Nanobody substitutions against a single-stranded DNA-binding protein

A proline on one strand of the target, the single-stranded DNA-binding protein from Erysipelotrichaceae, meets all three CDR loops of the starting nanobody. All structures and outcomes here are model predictions, untested by experiment.

Target sequence: MINYMMLEGRLINDPQPIKLEKNLKLQFQLEFNYFGNKTGVINCSVWNEKAKELTYLEKGMKIVAAGSLVPLEWDNKKTGLKSHGHEFRITDARKID

Starting nanobody: QVQLVESGGGLVQAGGSLRLSCAASGLTSLNGAMGWFRQAPGKEREFVAAINFIGVTNYADSVKGRFTISRDNSKNTQYLQMNSLKPEDTAVYYCAARKGLNVRPGVTYDYWGQGTQVTVSS

Co-folded model of the target and the binder:
Amino acid sequence: MINYMMLEGRLINDPQPIKLEKNLKLQFQLEFNYFGNKTGVINCSVWNEKAKELTYLEKGMKIVAAGSLVPLEWDNKKTGLKSHGHEFRITDARKID
Amino acid sequence: QVQLVESGGGLVQAGGSLRLSCAASGLTSLNGAMGWFRQAPGKEREFVAAINFIGVTNYADSVKGRFTISRDNSKNTQYLQMNSLKPEDTAVYYCAARKGLNVRPGVTYDYWGQGTQVTVSS
């Protein structure tokens, strides 16, 4: 079963580090194009040694990234229903200029 | 208000060691990079070393293998261990801090200390 995604996008914020007990996470958002001139934003995460490699990334940089799609689910306290989202868990990326 | 205070500078003979410290106050959630720059008389300020919140480091070629940067995130303090000092290392050393994690030499730093003198005699 395949779960693989590749996007070219631009960071819209600086990566934010999160130190967990045994793990290290970077979070940021990528803006990407679809259908020619339309844009979208996806939440991204990078973990551990790959996170250390990508701390040079900053808002405004363009990258090509590869990884997997991870579902997110949470309780919406205003509606009382489950809310759904996705996260792009990046396993490799390269700045492009 | 963010303030950076350097300490540990002084006079030392060539071949000796010094350890610089820089404590940041007024930082509440700055999860970025801290670094050291130096400026000798008549020269431009130059990058020495940097370390970010997750421990990624970078060093100027002139100090690799002799200087070690470290960081205690719980104290918002960084340290520069300077070994095998040479007269060429004589300069005012400045502590700097920035919001972003990037430790490359050309990045802009937002906060600067007043500097501490390091003098290495022959």

Numbering is sequential along each chain, not by an antibody scheme. Substitutions are always in the binder. Each variant is built on and compared with the incumbent, the best design so far, and is dropped unless it takes over.

1. What does F53Y+R98F do, given that Phe53 in CDR2 rests on target Pro17 and Lys19, and Arg98 in CDR3 forms a salt bridge with target Glu58? Prediction: Affinity is lower. Tyr53 keeps the same partners, but Phe98 makes no lasting contact, so the lost charge pair is the likelier cause.

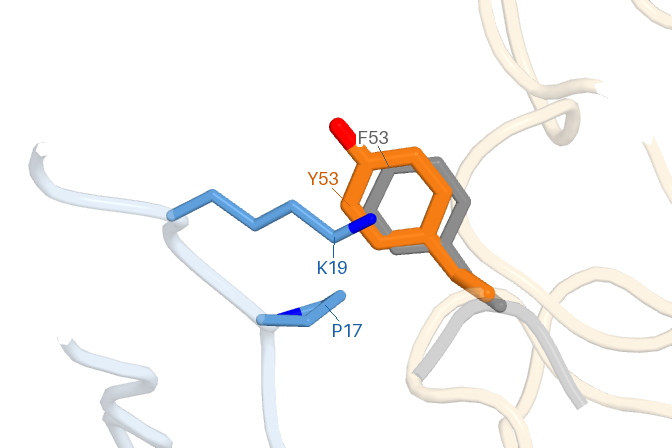
F53Y beside target Pro17 and Lys19, with the old side chain gray, the new one orange and target residues blue. These views use one predicted model apiece and draw its polar contacts as dashes; a bond that most other predictions lack is treated as absent in the text.

2. In CDR3, Leu101 touches target Pro17 and Thr55, while Asn102 hydrogen-bonds to the backbone of target Thr55 and Tyr56. How does L101H+N102F fare? Prediction: The calculation disfavors it. No reliable pose emerges; either ring might crowd this stretch.

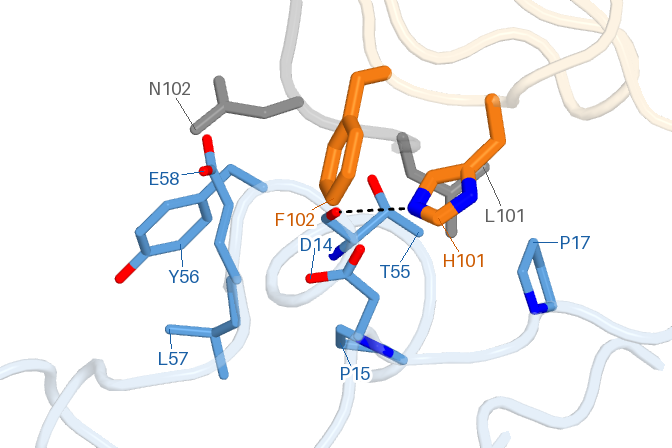
L101H+N102F near target Pro17, Thr55 and Tyr56.

3. What about I54V+N102D, which changes Asn102 along with Ile54, a CDR2 residue lying against target Leu24, Lys52 and Thr55? Prediction: Binding is less likely, by the model, and the pose is uncertain. Valine offers less nonpolar surface, and aspartate may be repelled by target Glu58.

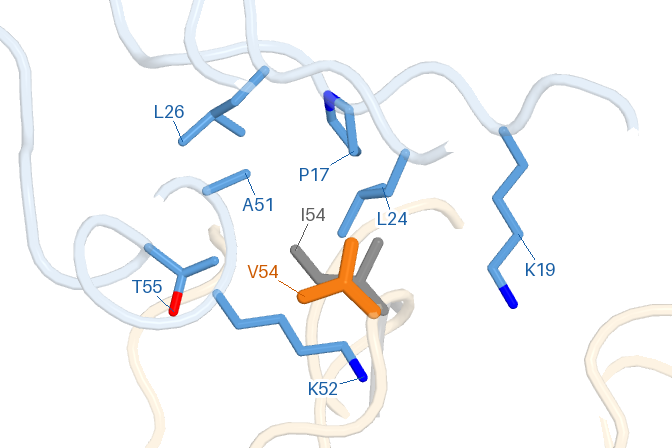
I54V near target Leu24, Lys52 and Thr55.

4. Does L101I, a swap between isomers, matter against target Pro17 and Thr55? Prediction: Affinity is far lower. The model cannot place the binder with confidence, hinting that shape matters here as well as hydrophobicity.

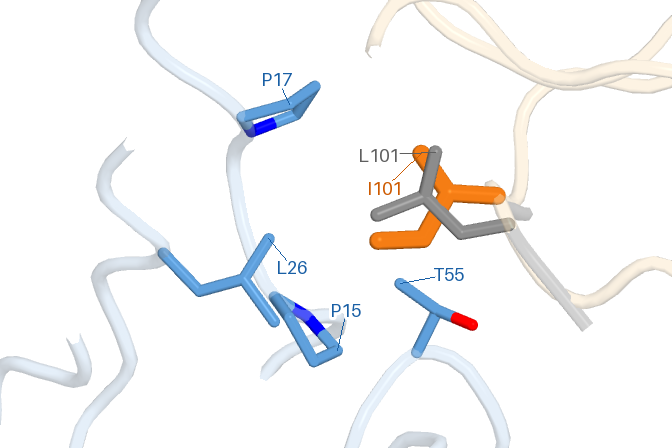
L101I near target Pro17 and Thr55.

5. What happens with F53G+I54F, which removes the ring on target Pro17 and Lys19 and puts one where Ile54 meets target Leu24, Lys52 and Thr55? Prediction: Affinity is higher, and this variant becomes the incumbent. Phe54 keeps those partners and adds target Pro17, Lys19, Leu26 and Ala51, while the Gly53 backbone hydrogen-bonds to Lys19. Fuller packing between strands and helix plausibly helps, though the substitutions are not separated.

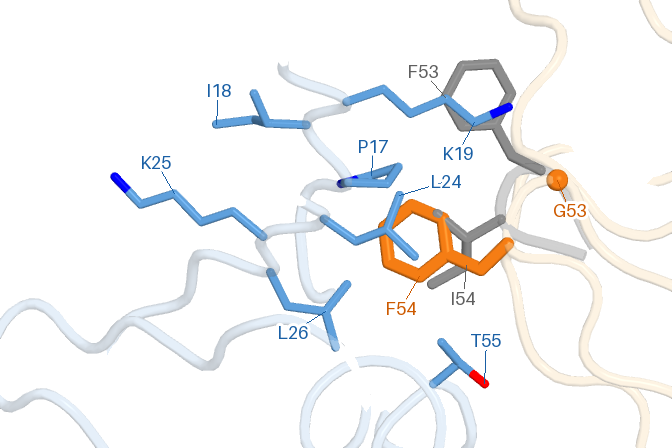
F53G+I54F among target Pro17, Lys19, Leu24 and Leu26.

6. Asn31 in CDR1 touches target Pro17, and Gly100 in CDR3 has no steady partner. How does N31F+G100R compare? Prediction: The calculation favors it, making it the new incumbent. Phe31 lies on target Pro17 and Lys19, displacing the CDR2 contacts with Lys19, and Arg100 forms salt bridges with target Asp14 and Glu58. Either could contribute.

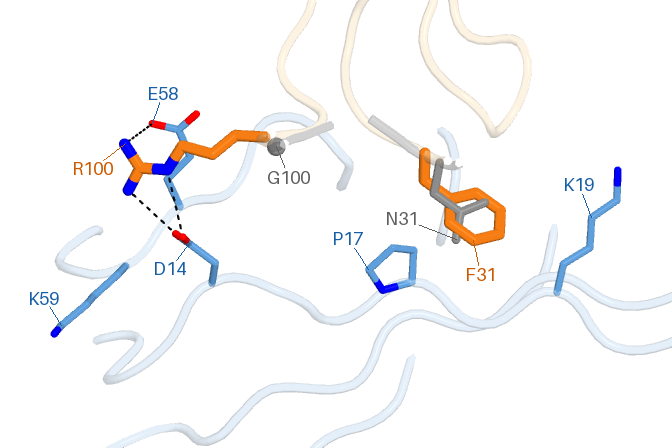
N31F+G100R with target Asp14, Pro17, Lys19 and Glu58.

7. What does F54N do to the ring nestled among target Pro17, Leu24, Leu26 and the helix? Prediction: The variant is far less likely to bind, by the model. It has no dependable pose, probably because a small amide cannot fill this largely nonpolar pocket.

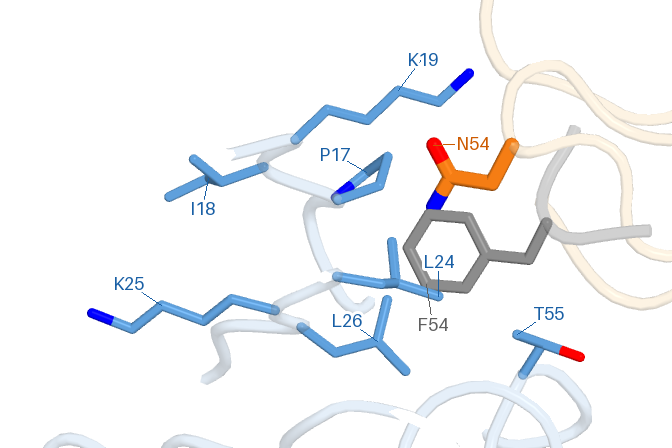
F54N near target Pro17, Leu24 and Leu26.

8. Does the reversion F31N, taking the ring off target Pro17 and Lys19, change anything? Prediction: Affinity is about the same. Asn31 still touches Pro17, and CDR2 regains Lys19. This points to Arg100 as the source of the gain in variant 6.

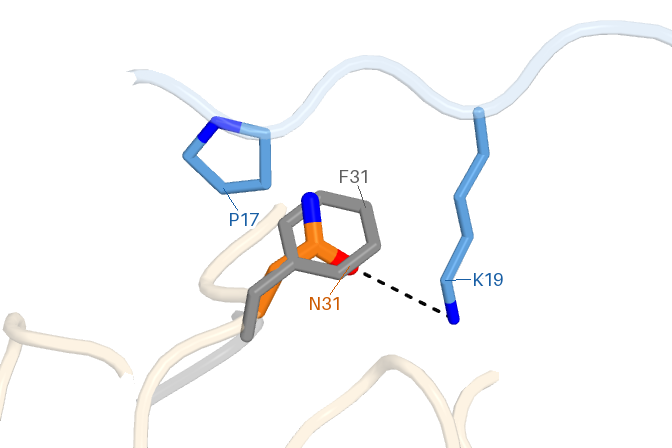
F31N beside target Pro17 and Lys19.

9. How does L101Y+N102L fare, replacing the leucine on target Pro17 and Thr55 and the asparagine bonded to the target Tyr56 backbone? Prediction: It is strongly disfavored, with no trustworthy pose. Tyrosine may be too bulky, and a leucine side chain cannot hydrogen-bond.

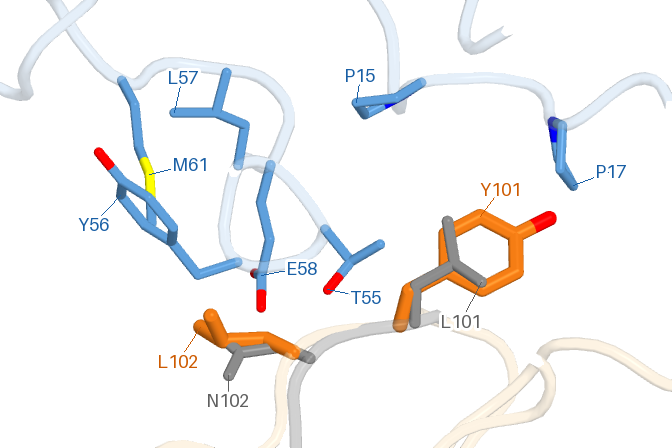
L101Y+N102L near target Pro17, Thr55 and Tyr56.

10. What follows from F54E, which puts a charge where the ring contacts target Pro17, Leu24, Leu26 and the helix? Prediction: Affinity is lower. Glu54 keeps Pro17 and Leu24 and pairs with target Lys19, but loses Leu26 and the helix. The salt bridge apparently cannot repay the lost packing.

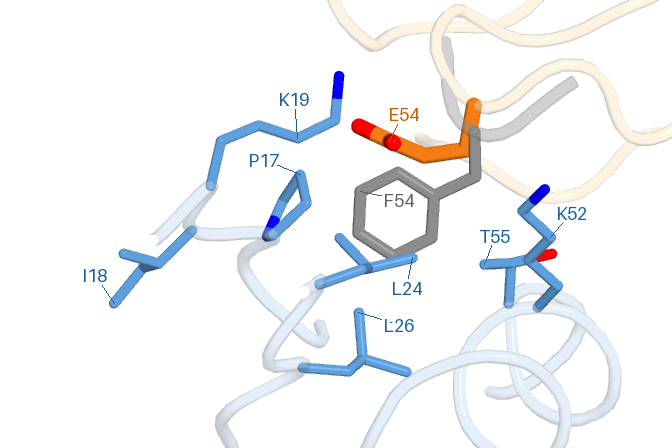
F54E with target Pro17, Lys19 and Leu24.

11. And F31V, a smaller hydrophobe in place of the ring on target Pro17 and Lys19? Prediction: The calculation shows no real preference. Val31 makes no persistent contact, suggesting that packing here is dispensable.

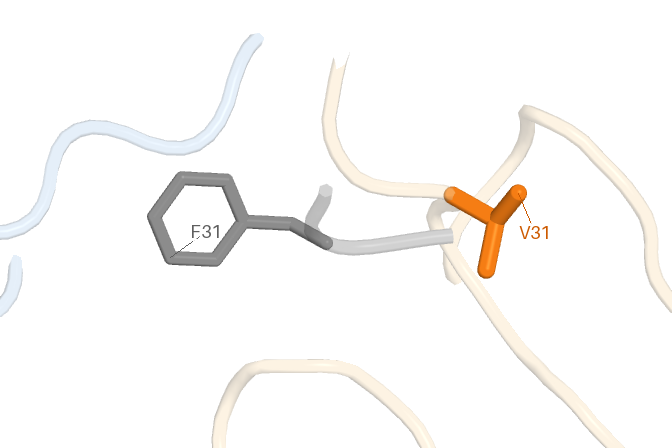
F31V, with the old binder laid onto the new pose and no target residue close enough to draw.

12. What does F31D+L101V do to two residues that share target Pro17? Prediction: Affinity falls sharply. Asp31 forms a salt bridge with target Lys19, and Val101 still touches Pro17 and Thr55, so the contacts do not explain the drop. Variant 4 casts suspicion on valine, which is beta-branched like isoleucine.

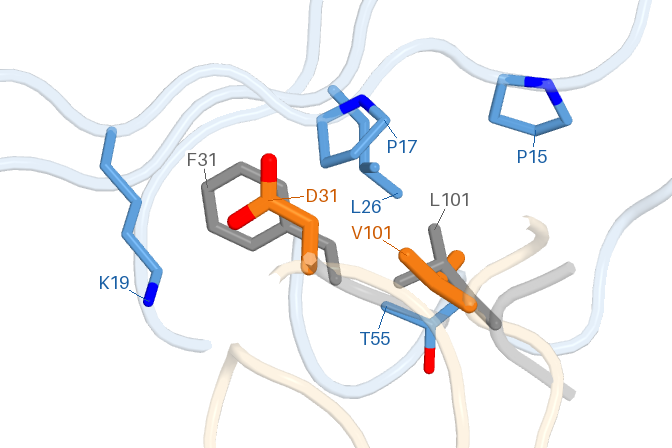
F31D+L101V with target Pro17, Lys19 and Thr55.

13. Phe31 leans on target Pro17 and Lys19, and Val56 in CDR2 on target Lys52. What comes of F31Y+V56M? Prediction: Binding is much less likely, by the model. Tyr31 keeps only Pro17, Met56 extends to target Glu53, and binder Leu101 slips off Pro17. The longer methionine may shift the binder, but neither substitution is tested alone.

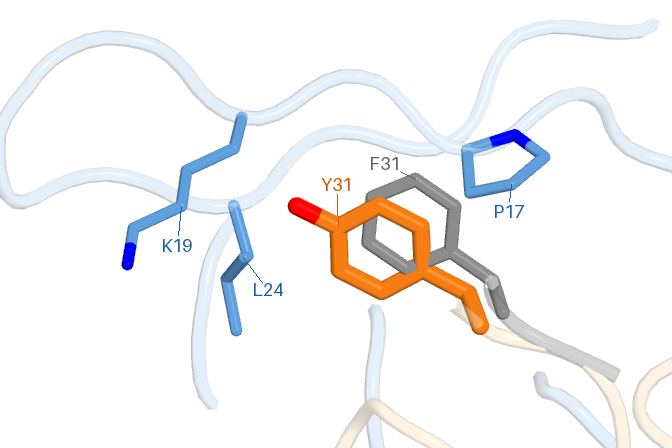
F31Y near target Pro17, Lys19 and Leu24.

14. How does V56Y alone affect the spot where valine meets target Lys52? Prediction: The calculation strongly disfavors it and settles on no clear pose. There may be little room beside the helix.

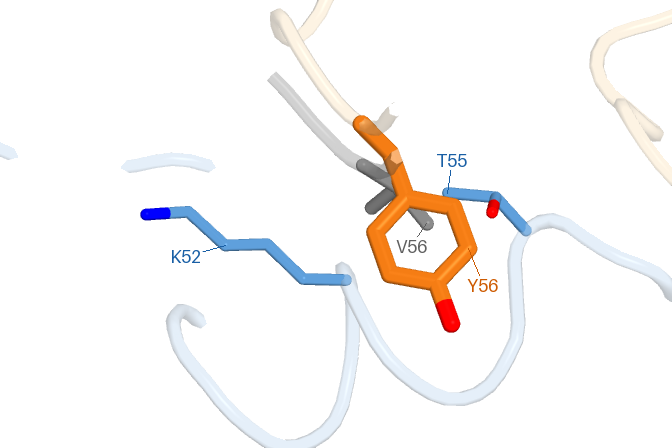
V56Y near target Lys52 and Thr55.

15. What does L101I do on the present incumbent, where leucine still touches target Pro17 and Thr55? Prediction: Affinity is again far lower. Ile101 keeps both partners, so the contacts give no explanation; branching near the backbone may strain the loop.

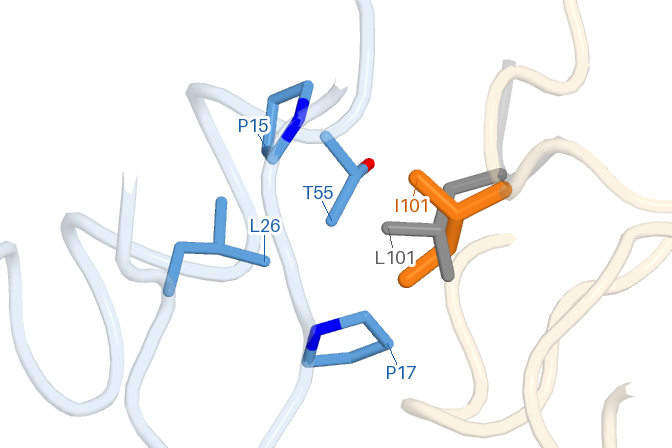
L101I beside target Pro17 and Thr55.

16. Asn102 lies against target Tyr56 and hydrogen-bonds to its backbone. What is the effect of N102H? Prediction: Affinity is lower. His102 still touches Tyr56 but loses the hydrogen bond, which probably depends on the amide's geometry.

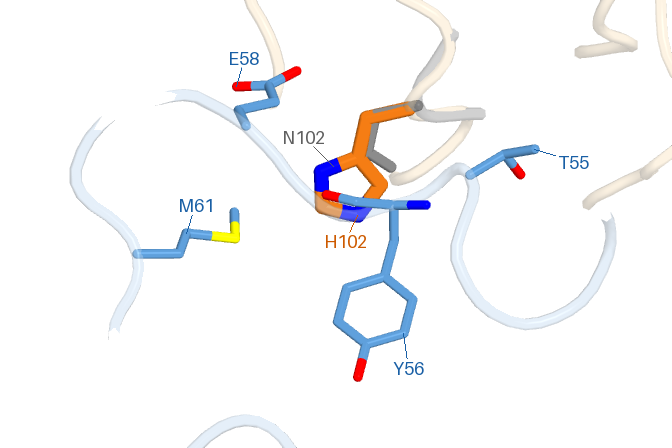
N102H near target Thr55, Tyr56 and Glu58.

17. What about G53F, restoring the original ring where glycine now has no steady target contact? Prediction: The variant is more likely to bind, by the model, and becomes the incumbent. Phe53 takes over target Pro17 and Lys19 from Phe31, and its backbone hydrogen-bonds to Lys19. The gain in variant 5 therefore probably came from Phe54.

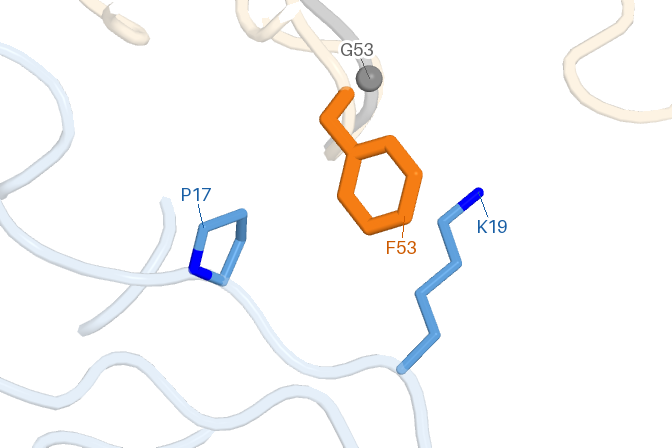
G53F beside target Pro17 and Lys19.

18. Neither Ser29 in CDR1 nor Lys99 in CDR3 holds a lasting target contact. Does S29D+K99R make a difference? Prediction: Affinity is essentially unchanged. The new side chains do not engage the target either, which likely explains it.

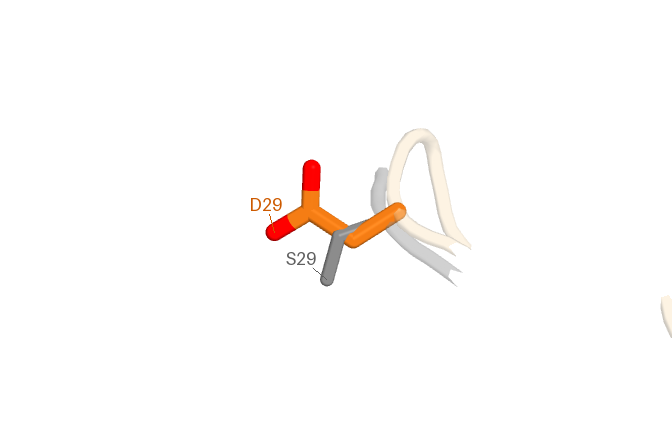
S29D, with no target residue close enough to draw.

19. In CDR3, Asn102 hydrogen-bonds to the target's Thr55 and Tyr56 backbone, and Arg104 rests on Tyr56. How does N102L+R104I fare? Prediction: It is heavily disfavored. Leu102 touches target Tyr56 and Glu58 without hydrogen bonds, Ile104 loses contact, and binder Arg98 parts from Glu58. This edge seems to need polar partners.

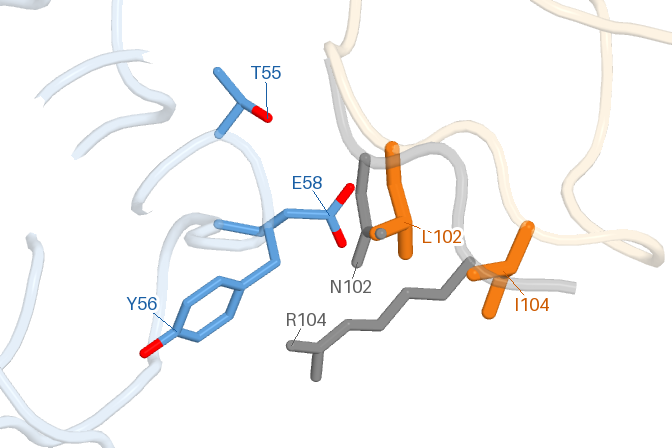
N102L+R104I near target Thr55, Tyr56 and Glu58.

The best design overall is variant 17, which differs from the start by N31F+I54F+G100R. Its predicted affinity is far higher, and its interface is modelled with confidence.

Final nanobody: QVQLVESGGGLVQAGGSLRLSCAASGLTSLFGAMGWFRQAPGKEREFVAAINFFGVTNYADSVKGRFTISRDNSKNTQYLQMNSLKPEDTAVYYCAARKRLNVRPGVTYDYWGQGTQVTVSS

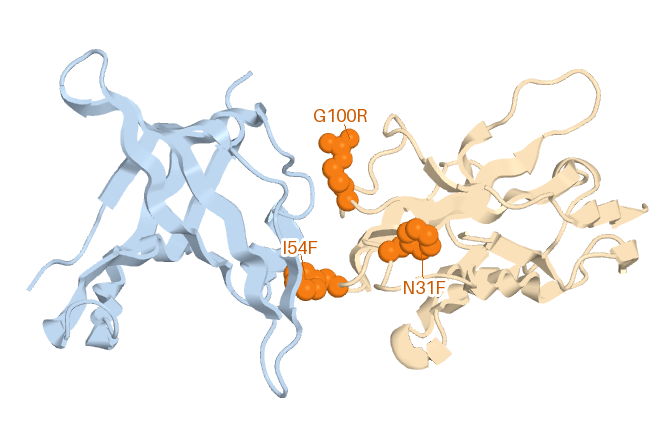
The final complex, target pale blue and binder pale orange, with side chains that differ from the start as orange spheres.

What does this target want from a binder? The predictions favor phenylalanine at binder position 54, filling the pocket between target Pro17, Leu24, Leu26 and the helix, with Phe53 covering Pro17 and Lys19. They favor positive charge at the acidic loops, where binder Arg100 pairs with target Asp14 and Glu58, and Arg98 also with Glu58.

They also favor keeping binder Leu101 on Pro17 and Thr55, Asn102 bonded to the target backbone, and a compact Val56 against target Lys52. Binder Asn52, hydrogen-bonded to Thr55, and Arg104, on target Tyr56, complete the interface, though neither is varied alone. Position 31 accepts asparagine, valine or phenylalanine in the background tested.

The calculations argue against small or polar residues at 54, beta-branching at 101, bulk at 56, and giving up the amide at 102.